Scientist: How does a small helical protein grip a surface made mostly of loops, where hydrophobic side chains sit among charged ones? That is the problem posed by this bacterial dinitrogenase iron-molybdenum cofactor biosynthesis domain-containing protein.

The target is: MRIAIPIWEEKVSPVFDTAARLLIVEIENRKEASRYVTYLDEQDMPRKCSRIREMEVDFLICGAISRPFSSMLMASGINIIPWISGPTEDVLEAYLQGTLSHPNFLMPGCKKNRLRQKDEPLVFKKSYKQRRKRHGHG

The starting 65-residue minibinder is: DAERILEELKQLFAAFKKIDDIEIMEEIVFHAEALARESGGNSPEAKRALEKAKRLYRRKKRRQQ

This is the structural model for those sequences.
């Protein structure tokens, strides 16, 4: 299995659309087998997507990504894990351990993080409102 | 680390010129605001970069109406 991580200064690049370098990691038996870095030149979007497809990437782990890029990559069979931030090595380790969903790796201020906090825990809110309805002091 | 947060803000704002997706620009502004808060809100460079991004976002949002 092969994953791609756009990188900048040893961190996941905050925006995929403008990332200049891509870390490619080959994973075998849930362990890193090899890695290399390649450039993503400032090319048009279809050419960037074609290069990533030619590298046979299965998963892209990235920060922000525009809808045109994400749509084109997904149409090519590439799975995207977006809104990720942090040191590249920490992110890679978390991916290998299956803990990348931990909130520590979400980009600060992103919509996914904000919506998760608001939606947590709906059962608690329902119970709270239900108690107020019962407080007819009966 | 404040220095690392400031460099990430610079990367975000350099990317605004290439992004043509208003929803992603909005998310980047929210991210930049969160990073500025983590730096203690005392960096003049971070404040200037953030305000420039918000101005570009508002301008592009207006043109899509």
């Amino acid at each position: 299995m092969r994953i791609a991580i756009p990188i900048w200064e040893e961190k996941v690049s905050p925006v995929f659309d403008t990332a200049a370098r891509l870390l490619i990691v080959e994973i075998e038996n849930r362990k890193e087998a090899s890695r290399y870095v390649t450039y993503l030149d400032e090319q048009d979007m279809p050419r960037k997507c074609s290069r990533i497809r030619e590298m046979e990437v299965d998963f892209l782990i990235c920060g922000a990504i525009s809808r045109p890029f994400s749509s084109m990559l997904m149409a090519s069979g590439i799975n995207i894990i977006p809104w990720i931030s942090g040191p590249t090595e920490d992110v890679l380790e978390a991916y290998l351990q299956g803990t990348l969903s931990h909130p520590n790796f979400l980009m600060p201020g992103c919509k996914k993080n904000r919506l998760r906090q608001k939606d947590e825990p709906l059962v608690f809110k329902k119970s709270y409102k239900q108690r107020r309805k019962r407080h007819g002091h009966g | 680390d404040a220095e690392r947060i400031l460099e990430e803000l610079k990367q975000l704002f350099a990317a605004f010129k290439k992004i043509d997706d208003i929803e992603i620009m909005e998310e980047i502004v929210f991210h930049a605001e969160a990073l500025a808060r983590e730096s203690g809100g005392n960096s003049p460079e971070a404040k200037r970069a953030l305000e420039k991004a918000k101005r570009l976002y508002r301008r592009k949002k207006r043109r899509q109406q």

Colleague: Every structure and binding outcome here is a computed prediction, not a measurement. The binder's first helix lies against target Trp8, Pro14 and Val15. Its second runs past the target stretches from Ala64 to Arg67 and from Met107 to Arg114.

Scientist: The first step gives the binder isoleucine in place of Phe16 and arginine in place of Glu51. Neither old residue has a steady target contact. Is this predicted to be a better binder?

Colleague: Yes, and it becomes the best design so far. Neither new residue holds a contact either, so the interface offers no clear explanation.

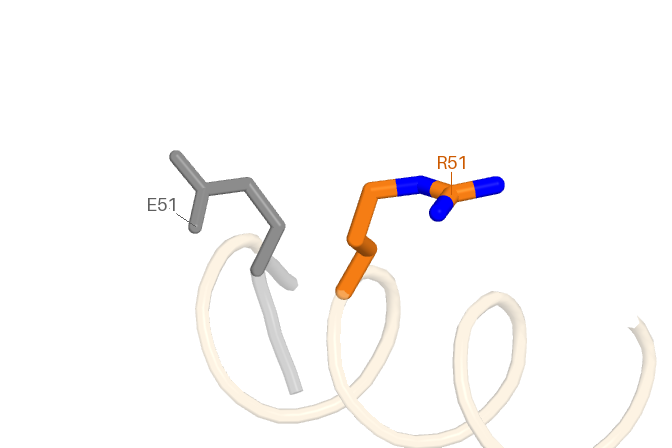
Arginine in place of Glu51, with no target residue near enough to draw; close-ups show old side chains in gray, new ones in orange and target residues in blue. These views use one predicted model apiece and draw its polar contacts as dashes; the discussion ignores those that don't recur across predictions.

Scientist: Next come tyrosine in place of Arg4, tyrosine in place of Leu12 and phenylalanine in place of Glu27. Arg4 is near target Lys11, and Leu12 rests on target Pro14. Glu27 touches target Trp83, hydrogen-bonds to the Lys111 backbone and pairs with Arg114. Does modelled binding improve?

Colleague: No, it gets much worse, and no reliable bound structure emerges. Phenylalanine cannot make those polar bonds, which may contribute.

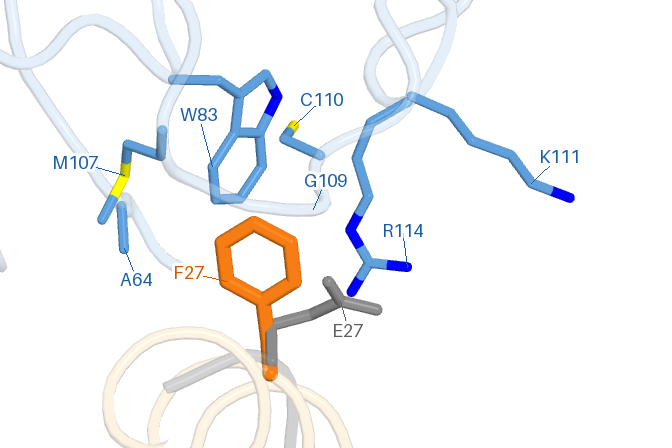
Phenylalanine in place of Glu27, with target Trp83, Lys111 and Arg114.

Scientist: Take arginine in place of Ile24, valine in place of Ile28 and tyrosine in place of Leu35. Ile24 sits against target Ala64, Ile65, Ser66 and Trp83, Ile28 meets target Val15, and Leu35 has no steady partner. Tighter or looser in the prediction?

Colleague: Far looser, with no dependable placement. Pushing a charge into the largely nonpolar patch around binder position 24 is a plausible cause.

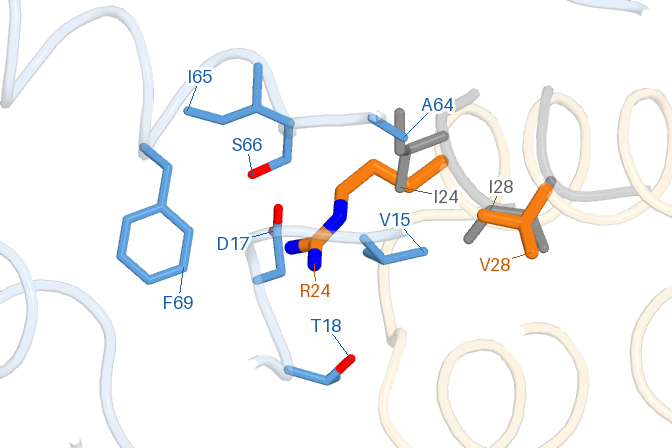
Arginine in place of Ile24 and valine in place of Ile28, overlaid on the earlier pose with target Val15, Ala64 and Ile65.

Scientist: Now threonine in place of Lys18, phenylalanine in place of Ile28 and isoleucine in place of His31. Lys18 touches target Thr18, and Ile28 target Val15. His31 lies on target Met107 and Pro108, hydrogen-bonding to the proline's backbone. Does this reduce predicted affinity?

Colleague: Yes, sharply, and the binding geometry becomes uncertain. Isoleucine cannot supply that hydrogen bond, and phenylalanine may be too bulky.

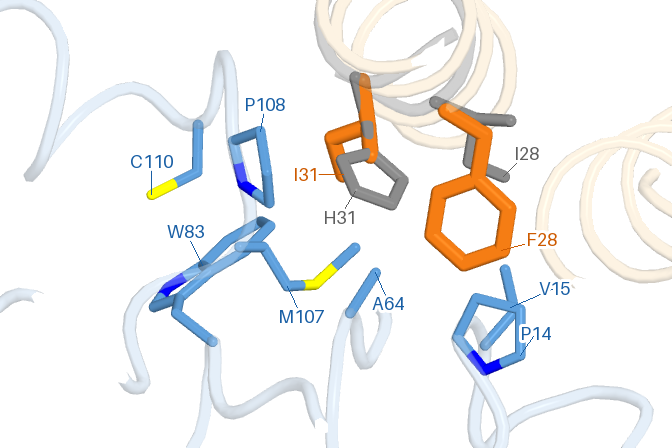
Phenylalanine in place of Ile28 and isoleucine in place of His31, overlaid on the earlier pose with target Val15, Met107 and Pro108.

Scientist: Imagine glutamine in place of Glu27, aspartate in place of Phe30 and arginine in place of Ala34. Glu27 and Phe30 both contact target Arg114, and Ala34 meets target Pro108. How would computed affinity compare with the best design so far?

Colleague: It is much lower, without a trustworthy complex. Glutamine gives up a salt bridge and arginine brings bulk and positive charge toward a basic loop, but their effects cannot be separated.

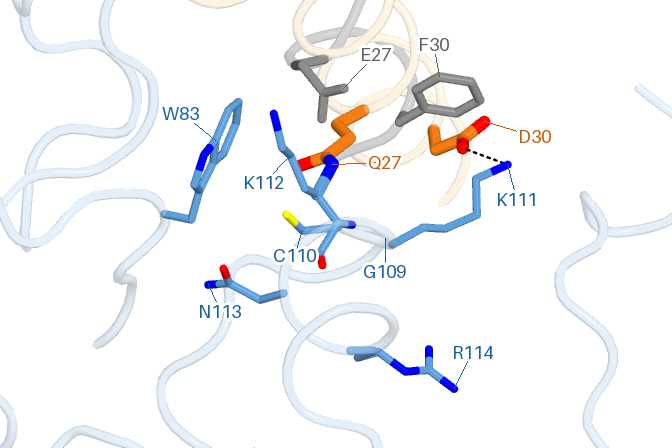
Glutamine in place of Glu27 and aspartate in place of Phe30, with target Lys111, Lys112 and Arg114.

Scientist: What about arginine in place of Lys18, arginine in place of Glu27 and leucine in place of Phe30? The first old residue touches target Thr18, and the others target Arg114. Is this a better binder in the model?

Colleague: No, a far poorer one that finds no convincing position. Binder Arg27 would face target Lys111 and Arg114, so repulsion is likely.

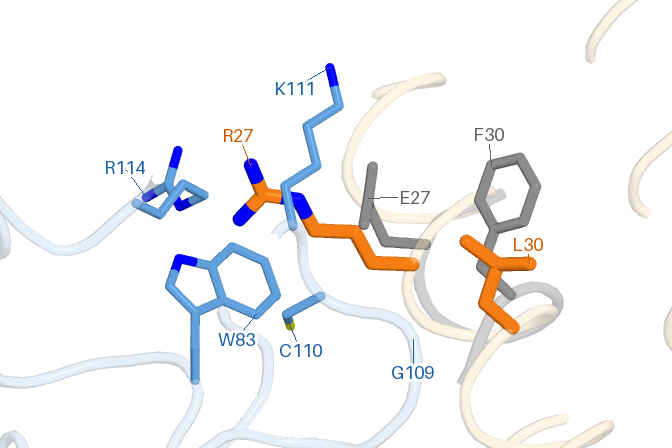
Arginine in place of Glu27 and leucine in place of Phe30, with target Trp83, Lys111 and Arg114.

Scientist: Consider valine in place of Glu7, serine in place of Glu27 and isoleucine in place of His31. Glu7 lies on target Trp8 near Glu9, while the other two hydrogen-bond to the target backbone at Lys111 and Pro108. Does predicted binding improve?

Colleague: No, it worsens greatly, leaving the docking unresolved. Removing two polar anchors from the same target loop probably costs too much.

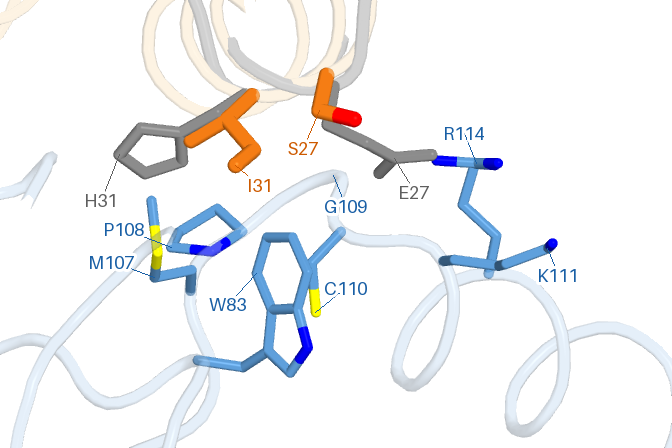
Serine in place of Glu27 and isoleucine in place of His31, overlaid on the earlier pose with target Pro108, Lys111 and Arg114.

Scientist: This step has glutamate in place of Arg4, valine in place of Gln11 and aspartate in place of Phe30. Arg4 is near target Lys11, Gln11 touches target Trp8 and Pro14, and Phe30 leans on target Arg114. Is modelled binding tighter or looser?

Colleague: Tighter, and all three carry forward. Binder Glu4 grazes target Trp8, binder Val11 covers Trp8 and Pro14, and binder Asp30 pairs with target Lys111, although Glu27 loses its salt bridge. Better charge matching and a nonpolar contact may both help. Evidently Asp30 can work, despite appearing in an earlier loss.

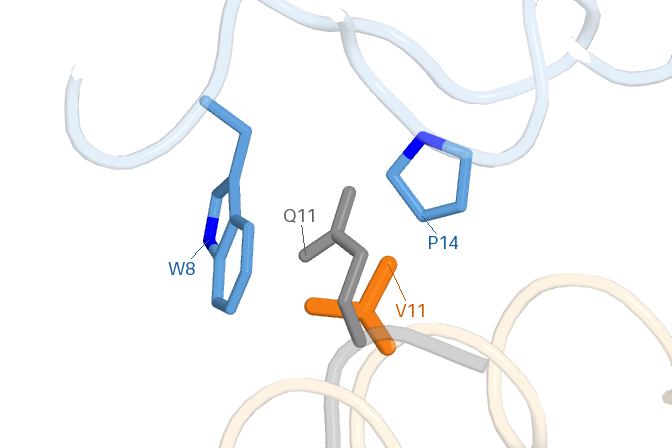
Valine in place of Gln11, with target Trp8 and Pro14.

Scientist: Then lysine in place of Ile19, glutamate in place of Asp30 and isoleucine in place of His31. Their present target partners are Asp17, Lys111, and Met107 with Pro108, respectively. Does expected affinity fall?

Colleague: Yes, steeply, and no arrangement is credible. Glutamate keeps the charge, so suspicion falls again on losing the histidine's hydrogen bond.

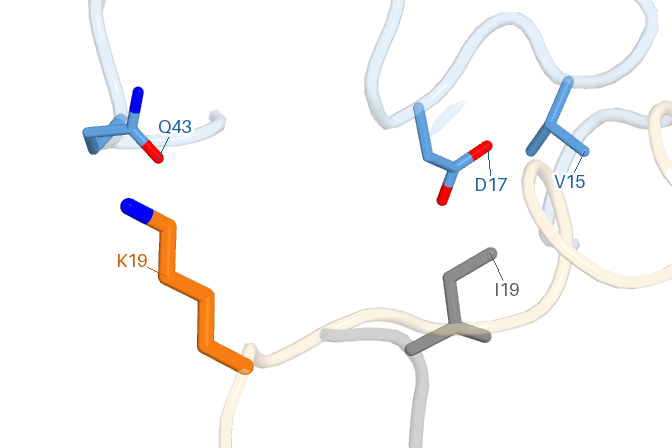
Lysine in place of Ile19, overlaid on the earlier pose with target Val15, Asp17 and Gln43.

Scientist: Picture lysine in place of Glu7, isoleucine in place of Glu8 and leucine in place of Ile24. Both glutamates touch target Trp8, and Glu8 also meets Pro14 and pairs with Lys11. Ile24 contacts target Ile65, Ser66 and Trp83. How does predicted affinity compare?

Colleague: It is higher, making this the best design so far. Binder Lys7 pairs with target Glu9, Ile8 rests on target Trp8, and Glu4 takes over the bridge to target Lys11. Binder Leu24 trades target Trp83 for Asp17 and Ala64. The gain may reflect a hydrophobic contact flanked by well-matched charges, a better fit for leucine, or both.

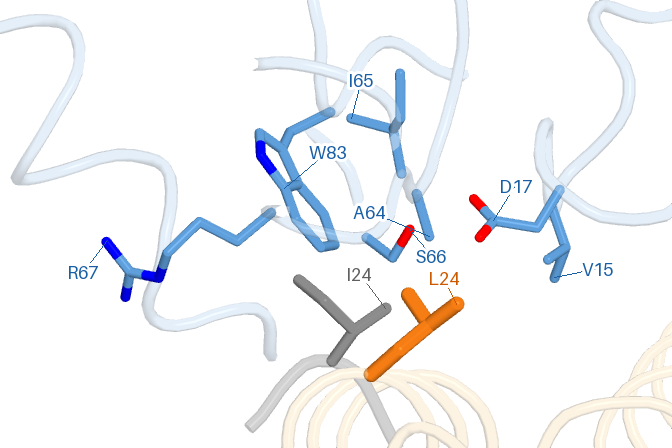
Leucine in place of Ile24, with target Asp17, Ala64, Ile65, Ser66 and Trp83.

Scientist: Next are tryptophan in place of Ala15, tyrosine in place of Glu23, glutamate in place of Asp30 and methionine in place of His31. Ala15 meets target Val15, Glu23 pairs with target Arg67 and Lys112, and Asp30 with target Lys111. His31 lies along target Met107, Pro108 and Cys110. A better binder, by prediction?

Colleague: No, much poorer, with no settled binding mode. Tryptophan may not fit where alanine does, and the substitutions at 23 and 31 forfeit polar bonds.

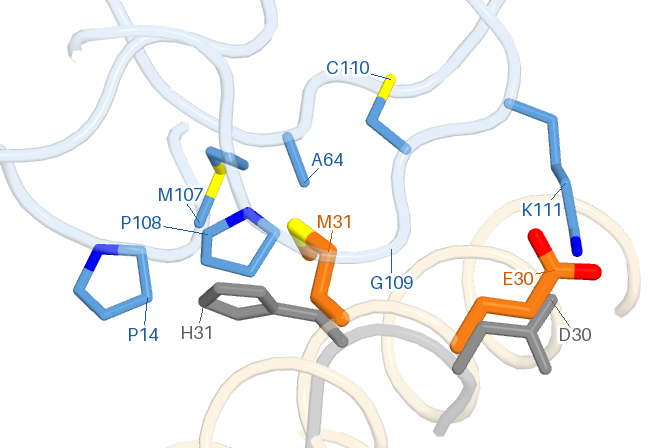
Methionine in place of His31 and glutamate in place of Asp30, with target Met107, Pro108 and Lys111.

Scientist: Suppose we have arginine in place of Lys7, lysine in place of Leu12 and glutamine in place of Ala34. Lys7 contacts target Trp8 and Glu9, while the others rest on target Pro14 and Pro108. Does computed binding improve?

Colleague: No, it is far worse, and the pose is unreliable. Both proline rings would receive polar partners, which probably suit them poorly.

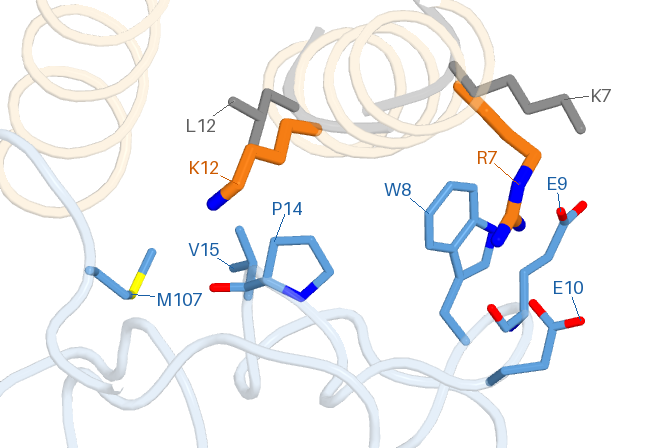
Arginine in place of Lys7 and lysine in place of Leu12, overlaid on the earlier pose with target Trp8, Glu9 and Pro14.

Scientist: Now methionine in place of Glu4, isoleucine in place of Leu24 and tyrosine in place of Ala34. Glu4 pairs with target Lys11, Leu24 spans target Asp17 and Ala64 to Ser66, and Ala34 touches target Pro108. Tighter or looser, as modelled?

Colleague: Looser. Binder Met4 touches target Trp8 and Lys11 without a salt bridge, Ile24 swaps target Asp17 and Ala64 for Trp83, and Tyr34 covers target Pro108 and Gly109. Binder Leu12 also leaves target Pro14. The new contacts apparently do not repay the losses.

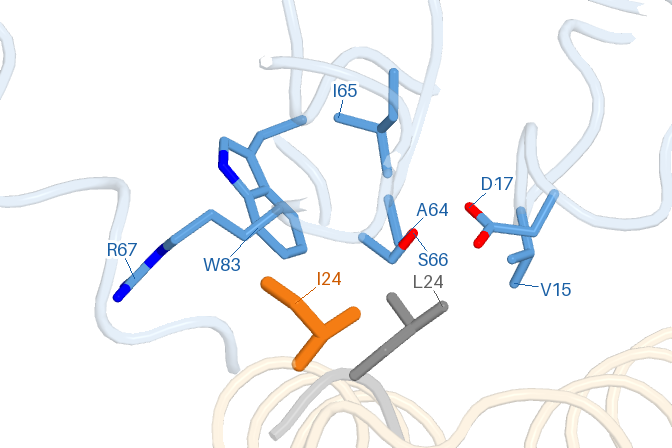
Isoleucine in place of Leu24, with target Asp17, Ala64, Ile65, Ser66 and Trp83.

Scientist: Take methionine in place of Leu12, which rests on target Pro14, and leucine in place of Glu23, which pairs with target Arg67 and Lys112. Does this reduce predicted affinity?

Colleague: Yes, greatly. Binder Met12 only brushes target Pro14 and Met107, Leu23 has no lasting contact, and Glu27 comes away from target Cys110 and Lys111. Both helices seem to lose part of their hold.

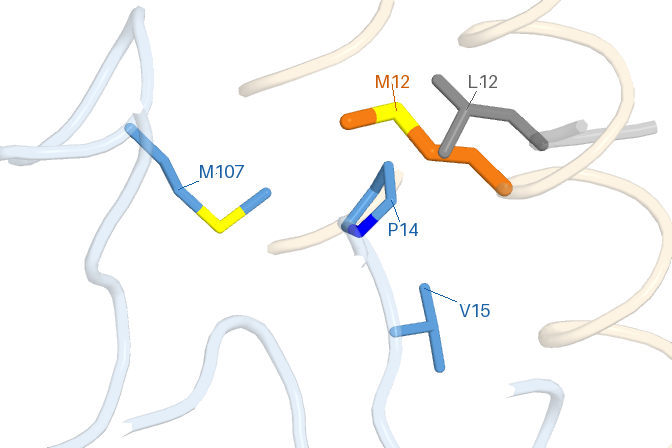
Methionine in place of Leu12, with target Pro14, Val15 and Met107.

Scientist: Imagine valine in place of Ile19, asparagine in place of Asp20, aspartate in place of Glu27 and glycine in place of Ala34. Ile19 skims target Asp17 and Thr18, and Asp20 has no steady partner. Glu27 contacts target Trp83, Cys110 and Lys111, and Ala34 target Pro108. How would expected affinity compare?

Colleague: It is higher, so all four stay. Binder Asp27 gives up the old contacts for a salt bridge with target Lys112. Val19 and Asn20 change little, and Gly34 just grazes target Pro108 and Gly109. Binder Leu24, Asp30 and Leu35 gain packing against target Val15, Lys111 and Pro108, respectively. Smaller side chains may let the helix settle closer.

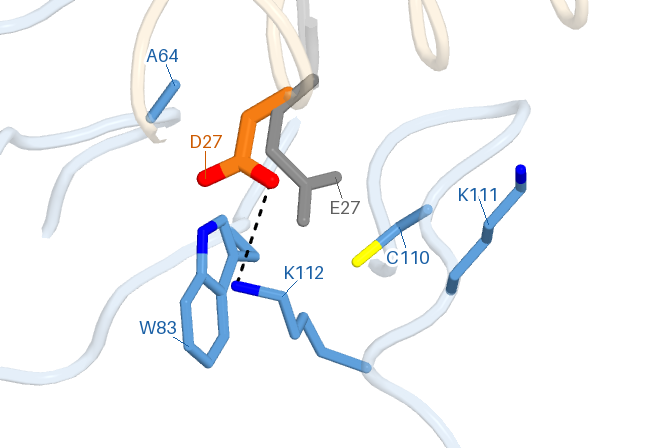
Aspartate in place of Glu27, with target Trp83, Cys110, Lys111 and Lys112.

Scientist: Consider arginine in place of Lys7, leucine in place of Val19, aspartate in place of Glu23 and phenylalanine in place of Leu24. Lys7 and Glu23 pair with target Glu9 and Arg67. Val19 skims target Asp17 and Thr18, and Leu24 lies between target Val15 and Ser66. Is this predicted to bind better?

Colleague: No, worse. Binder Arg7 keeps its bridge and touches target Trp8 but approaches Lys11, a like charge. Leu19 meets target Thr18, and Phe24 keeps leucine's partners. Asp23 loses its bridge, perhaps being too short, and Leu12 slips off target Pro14.

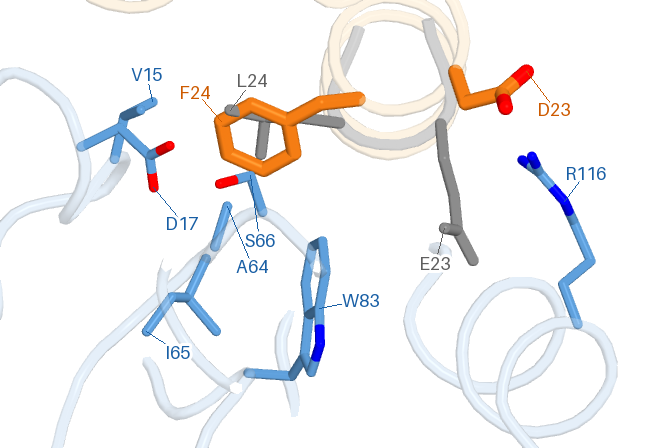
Phenylalanine in place of Leu24 and aspartate in place of Glu23, with target Val15, Asp17, Ala64, Ile65 and Ser66.

Scientist: What about methionine in place of Lys7, phenylalanine in place of Leu12, valine in place of Leu24 and glutamate in place of Ile28? Lys7 pairs with target Glu9, Leu12 touches target Pro14, and the other two share target Val15. Does modelled binding improve?

Colleague: No, it deteriorates badly, with no well-defined complex. Losing a salt bridge while putting a charge against a hydrophobic surface could account for that.

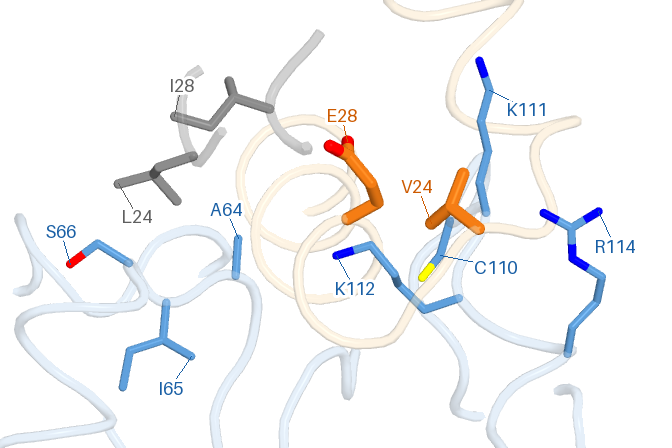
Valine in place of Leu24 and glutamate in place of Ile28, overlaid on the earlier pose with target Ala64, Ile65 and Ser66.

Scientist: Which design is best overall?

Colleague: The one from the step introducing Val19, Asn20, Asp27 and Gly34. It is predicted to bind far better than the start, with a confidently modelled interface.

Its sequence is: DAEEILKILKVLFAAIKKVNDIELMEDIVDHAEGLARESGGNSPEAKRALRKAKRLYRRKKRRQQ

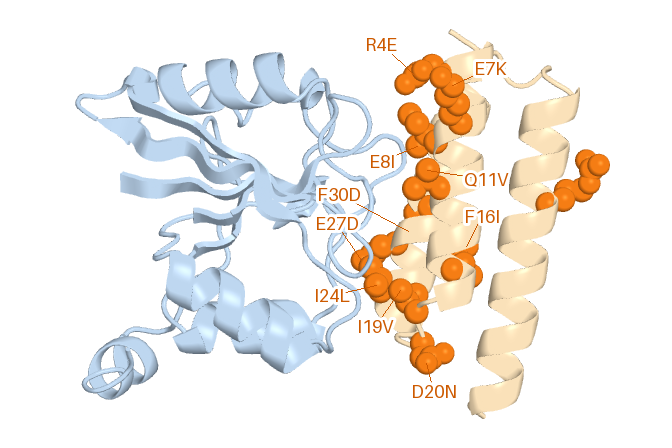
The final complex, with the target pale blue, the binder pale orange and side chains that differ from the start as orange spheres.

Scientist: So what does this target want from a binder?

Colleague: The predictions favor a nonpolar center with matched charges around it, though substitutions always come in groups, so individual roles are inferred. Binder Ile8, Val11 and Leu12 cover target Trp8 and Pro14. Binder Ala15, Leu24 and Ile28 gather around target Val15, with Leu24 also reaching Ala64 to Ser66. Binder His31 adds a hydrogen bond to the target Pro108 backbone, and a small residue at 34 seems to leave room beside that proline.

Around the edge, they favor binder Glu4 for target Lys11 and binder Lys7 for target Glu9. Binder Glu23, Asp27 and Asp30 face target Arg67, Lys112 and Lys111, respectively.

Avoid charges in the nonpolar center, bulk at binder positions 15 and 34, and loss of the acid at 27. Even mild changes deserve caution at Leu12, Glu23, Ile28 and His31, since every variant replacing one of them is predicted to bind less well.